Mutating a minibinder against a cyanobacterial tetratricopeptide repeat protein

The target was a tetratricopeptide repeat-containing protein from Cyanophyceae, or possibly one domain of it.

Target sequence: DAEPLYIQALEMTKRLLGDEHPSVATSLNNLAALYDSQGRYSEAEPLYIQALTMRKHFLGDEHPSVATSLNNLAELYRSQGRYSDAEPLYIQSLDMIKRLLGDKHPAVATCLNNLALLYDSQGRYSEAEPLYIQALTM

Starting minibinder: SSEEDLKELRELIRIEVEIARIRVEELFKKGEEEEEPMLILDGLGSIADTFIEVAIGDFEDFGDYFEDEFSDDELYEIYEEALEVLRELQ

Predicted structure:
Amino acid sequence: DAEPLYIQALEMTKRLLGDEHPSVATSLNNLAALYDSQGRYSEAEPLYIQALTMRKHFLGDEHPSVATSLNNLAELYRSQGRYSDAEPLYIQSLDMIKRLLGDKHPAVATCLNNLALLYDSQGRYSEAEPLYIQALTM
Amino acid sequence: SSEEDLKELRELIRIEVEIARIRVEELFKKGEEEEEPMLILDGLGSIADTFIEVAIGDFEDFGDYFEDEFSDDELYEIYEEALEVLRELQ
């Protein structure tokens, strides 16, 4: 069982570096991702939201790490079939990465692939395919 | 004490190594089941970036804070352990 290791890492990070250190947000995301992979969505969601809130607080509303947190929360919603909740977060993340790093940056390809997965999950293949192709050709 | 903090930092890095390995194992299982090799490539990059941030970045921040309290050999040992893990991820 991996859960105790993730909790230990979170607690040790807080103790060694402080409750408000950026690594705490990363540790929260890791624990949330574990819960997400186990289908424990109600336990994952508050951890992802906490990490997002911390990153906005430390880094500002427009930052690549904030875009990553938006994507993680969107993935959680997609895992639950909550596609209407996930889509705006994926789009927000994509738009943010484009503004911060430019339309041609490799991180945009990752965002496009994730949005394509959302459409693919819904059987919306005609909308997913061009995004997959764009991500592959970047 | 500073010595106890250094022991805890080493233990934290070892835990982060184990977490990274668990994430890699789960990534390969998911990639095989969904037959999507792009998921594996994107996931490995993400795992490596996360490990760099939490293990190597934390080590550098911690080392700067306590540089005068630890010998160069002790700091070097911890740094080498983190680099070994990074090499295994890549």

Every structure and effect described here came from computed predictions, and none was measured.

The first mutant combined D5L and R23V in the binder's first helix, where Asp5 had grazed target Leu16 and Arg23 had brushed target Tyr6 and Asn30. It was predicted to bind far worse, and the starting sequence remained the working design. No reliable pose emerged, and such faint original contacts did not explain the loss.

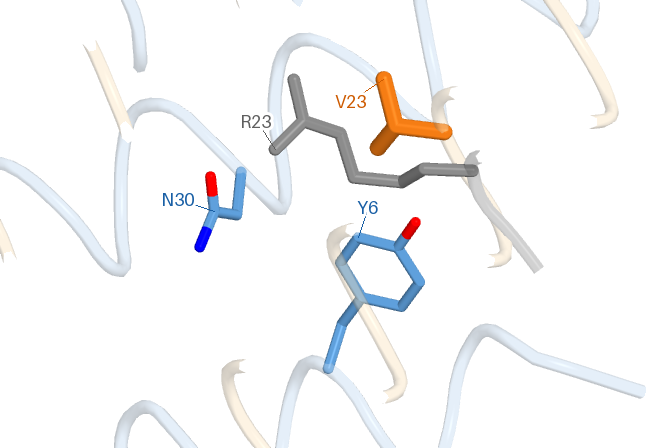
R23V near target Tyr6 and Asn30, with the old side chain in gray, the new one in orange and target residues in blue. In every panel, a dashed line is a polar contact in that particular model; a bond that most other predictions lack is treated as absent in the text.

D5E was then paired with E53D. Glu53, in the binder's second helix, had formed a hydrogen bond with target Thr26. The pair was predicted to be neutral and was not kept. Neither Glu5 nor the shorter Asp53 held a steady contact, suggesting that the hydrogen bond had contributed little.

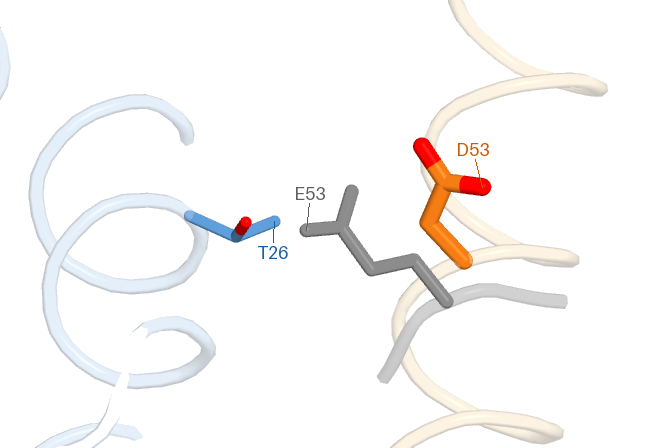
E53D beside target Thr26.

I19M and E36D altered Ile19, which had packed against target Leu5 and Tyr6, and Glu36, a loop residue with no lasting contact. This mutant came out behind in the prediction. Met19 retained both partners and added target Ala9, while Asp36 stayed clear. Flexible methionine may have fitted less snugly than branched isoleucine, though the loop mutation could also have mattered.

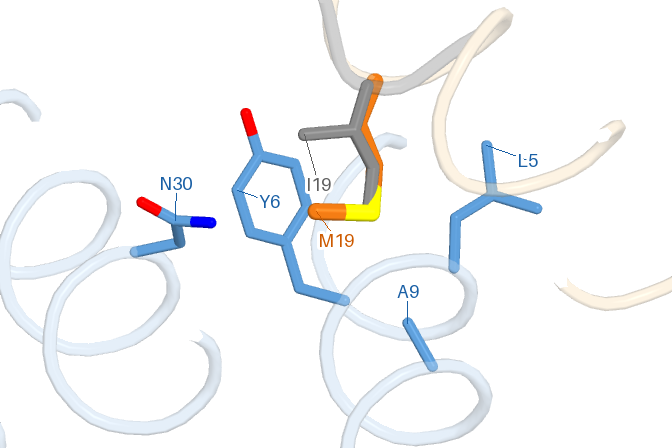
I19M among target Leu5, Tyr6, Ala9 and Asn30.

Another mutant carried E8L and I56K. Binder Glu8 had made a salt bridge with target Arg15 and leaned on Leu16, whereas Ile56 had no regular partner. The mutations were predicted to weaken binding. Leu8 lay against target Met12 and Arg15, Lys56 found nothing, and a shift in pose rearranged the packing around Leu16 and cost contacts with Leu17 and Thr26. Hydrophobic contact probably could not replace the charge pairing.

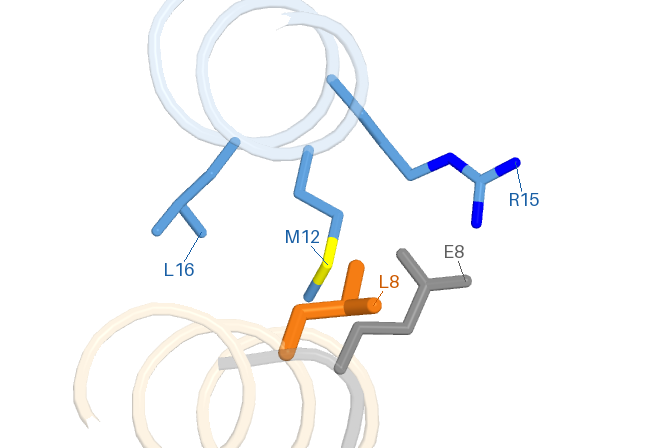
E8L with target Met12, Arg15 and Leu16.

I19K and D61Y replaced the isoleucine on target Leu5 and Tyr6 and an aspartate that had been hydrogen-bonded to target His21. Predicted binding fell sharply, with no trustworthy pose. Placing a charge on a hydrophobic patch was a plausible cause, as was exchanging the small aspartate for a bulky ring.

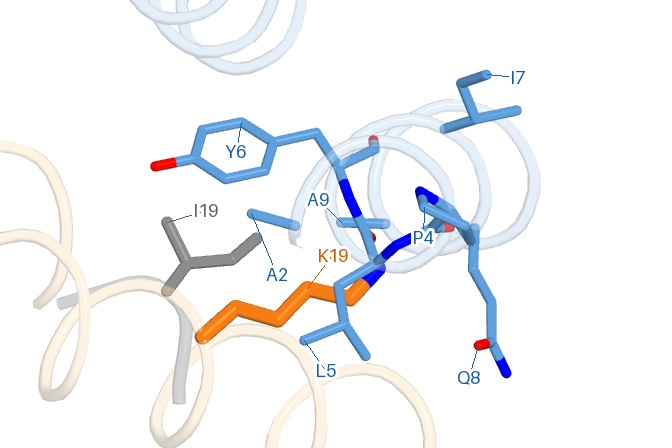
I19K, laid onto the earlier design's pose, near target Ala2, Leu5, Tyr6 and Ala9.

L12V came with R23W. Binder Leu12 had nestled against target Ala9, Met12 and Leu16, and Arg23 had sat loosely by Tyr6 and Asn30. The mutant came out far behind in the prediction, which could not place it with confidence. Valine may have been too short to span leucine's patch, or tryptophan too large for its polar neighborhood.

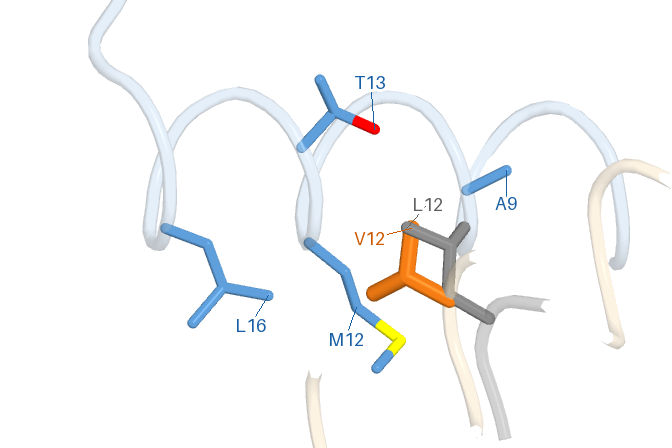
L12V facing target Ala9, Met12, Thr13 and Leu16.

E18A and D58W changed Glu18, which had rested on target Leu5, and Asp58, which had touched target Leu17 and formed a hydrogen bond with Ser23. The predicted effect was neutral, so the working design stood. Ala18 only skimmed Leu5, and Trp58 made no stable contact. Apparently neither original side chain had been essential.

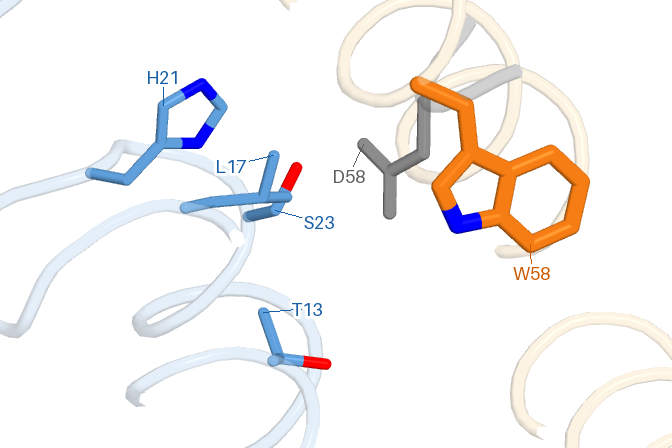
D58W near target Thr13, Leu17, His21 and Ser23.

G43H and D58Q both fell in the binder's second helix. Gly43 had no steady contact, and Asp58 had lain by target Leu17 and Ser23. This mutant was predicted to bind far better and became the working design. His43 packed against target Thr110 and Asn113, forming a hydrogen bond with the latter, while Gln58 settled on Thr26. In the shifted pose, binder Ile19 reached target Asn30, Asp42 reached Leu136 and Tyr65 reached Leu17, although Val54 eased away from Thr26. Histidine probably supplied an anchor on a further part of the target, but its share could not be separated from glutamine's.

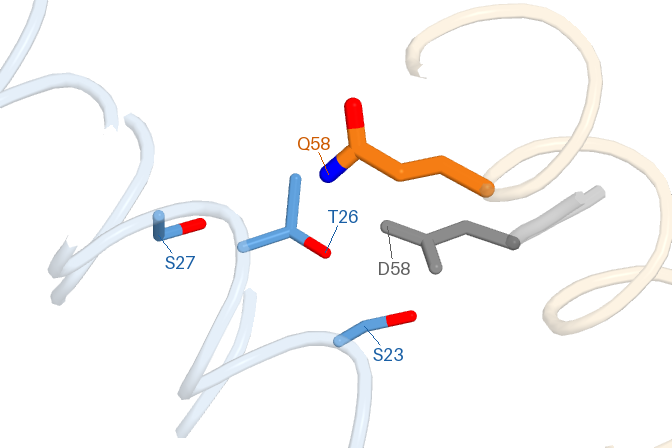
D58Q with target Ser23, Thr26 and Ser27, the old binder laid onto the new pose.

On this background, E11K and E16V removed two binder glutamates. Glu11 had packed against target Met12, and Glu16 had lightly touched Ala9, Thr13, Ser27 and Asn30. The pair was predicted to be strongly deleterious. Lys11 stayed on Met12, but Val16 had no steady partner, and the binder moved, losing contacts with target Asn30 and Leu136. Glu16 may have suited its largely polar surroundings, or the charge reversal near target Arg15 may have been unfavorable.

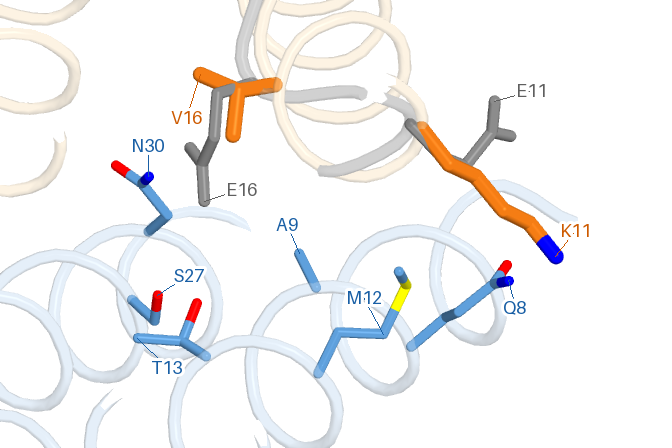
E11K and E16V with target Gln8, Ala9, Met12, Thr13, Ser27 and Asn30.

L12Q and H43Q put glutamine in place of the leucine on target Ala9, Met12 and Leu16 and the histidine on Thr110 and Asn113. The mutant was predicted to bind much worse. Gln12 exchanged Ala9 for a hydrogen bond with Thr13, and Gln43 bonded to Asn30 instead of Asn113. The altered pose gave the binder's loop hydrogen bonds to target Thr110 and Asn114, but brought its Glu35 near the like-charged target Glu75 and lost packing on Ala2, Thr26 and Leu136. The new hydrogen bonds seemingly could not make up for the disrupted fit.

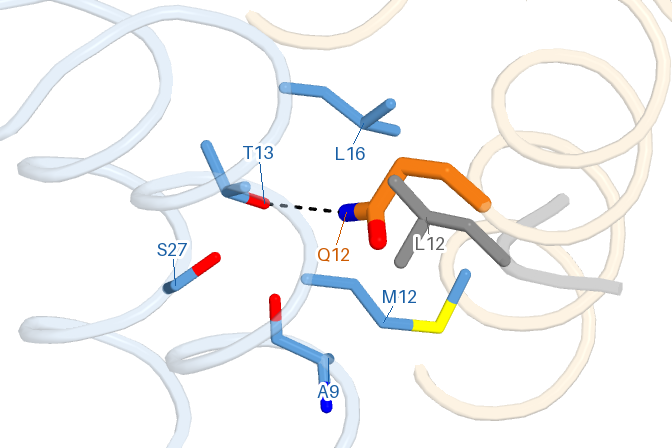
L12Q among target Ala9, Met12, Thr13, Leu16 and Ser27.

R23Q was tried with I40S. Binder Arg23 by then both packed against and hydrogen-bonded to target Asn30, while Ile40 just reached target Tyr132. The prediction put this mutant behind. Gln23 kept the hydrogen bond without the packing, Ser40 lost touch, and packing from other residues onto Asn30, Asn113 and Leu136 disappeared. Arginine's long side chain may have offered support beyond its polar tip.

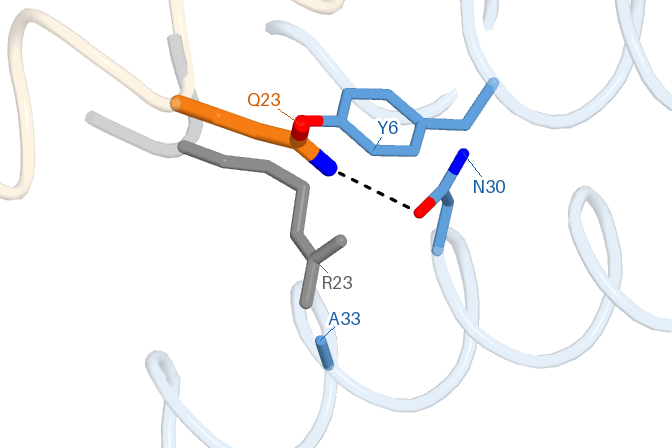
R23Q near target Tyr6, Asn30 and Ala33.

Q58N and F66L shrank binder Gln58, which had rested on target Thr26, and Phe66, which had rested on Leu16. They were predicted to weaken binding greatly. Asn58 only grazed Leu17 and Ser23, Leu66 lost its contact, and the pose shifted at the expense of packing on Asn113 and Leu136. The smaller side chains probably lacked the reach to hold this arrangement.

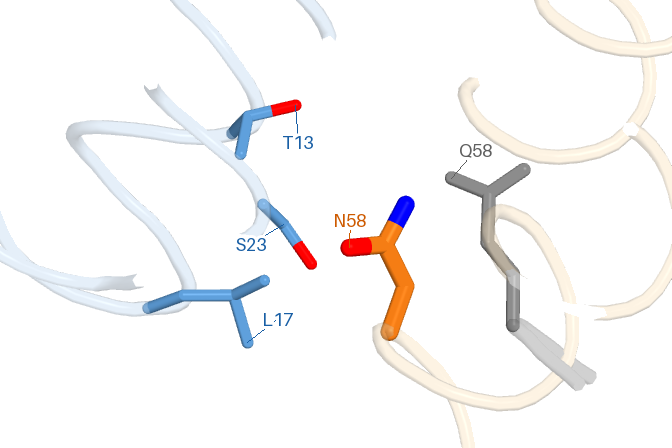
Q58N near target Thr13, Leu17 and Ser23, the old binder laid onto the new pose.

In the mutant with L9M and D42N, the original Leu9 had been in faint contact with target Leu16, and Asp42 had packed against target Leu136. It came out far behind in the prediction. Met9 remained marginal and Asn42 left Leu136, small differences that did not account for so large an effect.

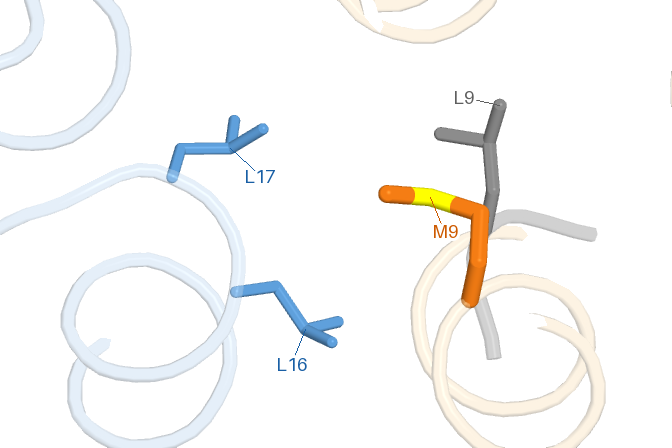
L9M beside target Leu16 and Leu17.

Y65D and F66I replaced neighboring aromatic residues of the binder. Tyr65 had lain against target Leu17 and His21, and Phe66 against Leu16. The combination was predicted to be highly deleterious. Neither replacement kept a contact, and the binder shifted, giving up packing on Ala2, Asn113 and Leu136. The broad rings had likely steadied this end of the interface by covering the target's leucines.

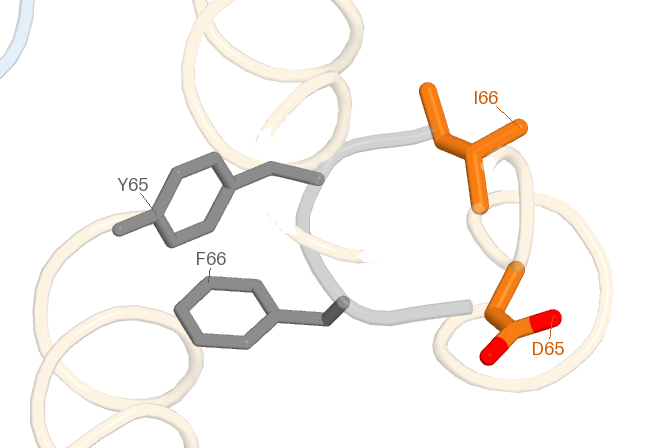
Y65D and F66I, the old binder laid onto the new pose, with no target residue close enough to be drawn.

I13V and V54E changed two lightly engaged binder residues, since Ile13 had no steady contact and Val54 scarcely met target Thr26. This mutant was predicted to bind better and became the working design. Glu54 formed a salt bridge with target Arg55, Val13 stayed off the interface, and binder Asp42 no longer packed on Leu136. The new charge pair was the likeliest explanation, although it was not tested alone.

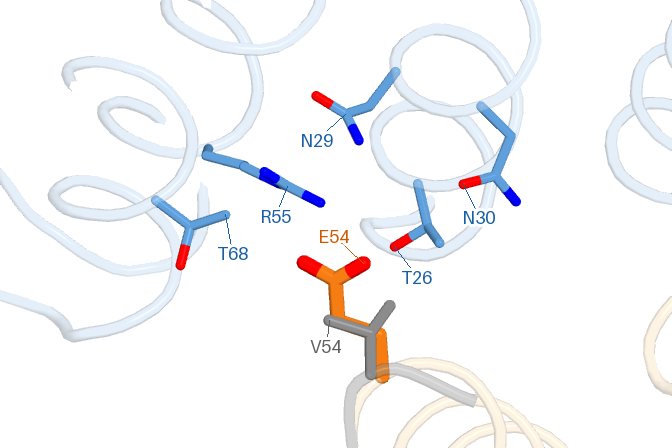
V54E with target Thr26, Asn29, Asn30, Arg55 and Thr68.

L9V and I19V shortened binder Leu9, at the edge of target Leu16, and Ile19, which had packed against Leu5, Tyr6 and Asn30. Binding was predicted to weaken substantially. Both valines kept the same partners, while binder Arg23 gained target Tyr6 and Asp5 lost Leu16. The contacts offered little explanation, though smaller side chains may have filled the space less well.

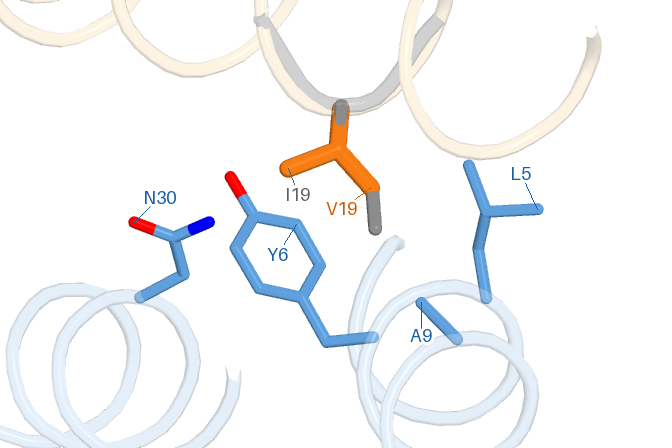
I19V among target Leu5, Tyr6, Ala9 and Asn30.

F62D and G63L altered adjacent sites in the binder's second helix. Phe62 had been packing against target Leu17, and Gly63 had no lasting partner. The pair was predicted to be beneficial and was carried forward. Asp62 kept Leu17 and added a hydrogen bond with Ser23, while binder Gln58 packed on that serine and bonded to both its side chain and backbone. Binder Asp5 lost its hold on Leu16, and Leu12 on Ala9. The polar network probably helped, and Leu63, though not in contact, may have stabilized the helix better than glycine.

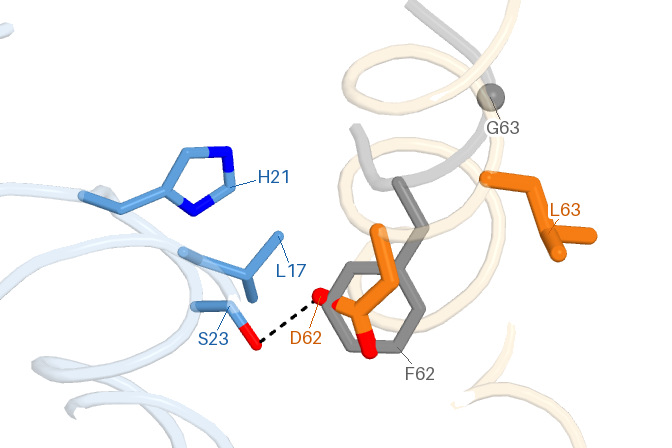
F62D and G63L near target Leu17, His21 and Ser23.

D42K and D62E followed. Binder Asp42 had only brushed target Leu136, and Asp62 had engaged Leu17 and Ser23. The mutant came out about level in the prediction and was not adopted. Lys42 formed a hydrogen bond with the Leu136 backbone, Glu62 preserved aspartate's interactions while also packing on Ser23, and binder Asp61 met target Pro22. Either acidic side chain seemed able to serve Ser23, and the extra contacts brought no evident benefit.

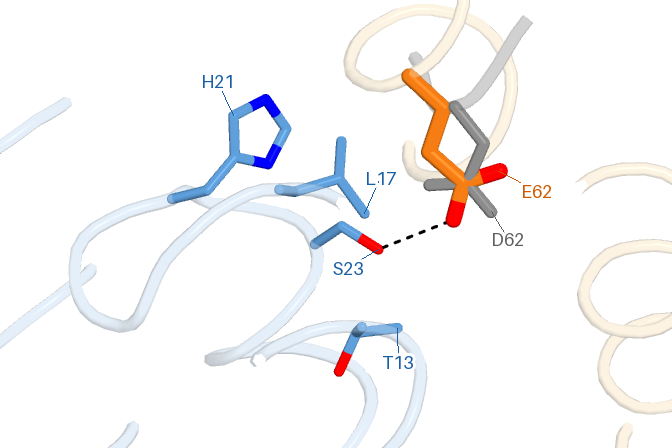
D62E with target Thr13, Leu17, His21 and Ser23.

The best design overall carried I13V, G43H, V54E, D58Q, F62D and G63L. It had a confidently modelled interface and was predicted to bind far better than the starting minibinder.

Final sequence: SSEEDLKELRELVRIEVEIARIRVEELFKKGEEEEEPMLILDHLGSIADTFIEEAIGQFEDDLDYFEDEFSDDELYEIYEEALEVLRELQ

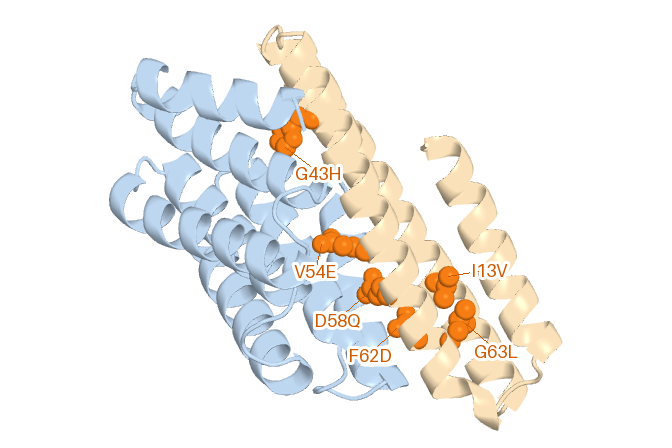
The whole final complex, with the target in pale blue, the binder in pale orange and side chains that differ from the start as orange spheres.

Because mutations came in pairs, the lessons for single positions remained inferences. In the binder's first helix, the predictions favored hydrophobic side chains of the original size: Leu12 on target Met12, Thr13 and Leu16, and Ile19 on Leu5, Tyr6 and Asn30. The unmutated Ile15 and Ile22 completed this strip against target Ala2, Leu5, Gln8 and Ala9. Flanking it, the predictions favored keeping Glu8 opposite target Arg15, Arg23 on Asn30, and the glutamates at 11 and 16.

In the second helix, they favored histidine at 43 for target Thr110 and Asn113, glutamine at 58 for Ser23, Thr26 and Ser27, an acidic residue at 62 for Ser23, and aromatic rings at 65 and 66 over Leu16, Leu17 and His21. Glutamate at 54 also belonged to a favored pair, although its salt bridge with target Arg55 was not among the final model's contacts. The predictions argued against shortening the hydrophobic anchors or making them polar, trading away the arginine at 23, and accepting new hydrogen bonds at the cost of established packing.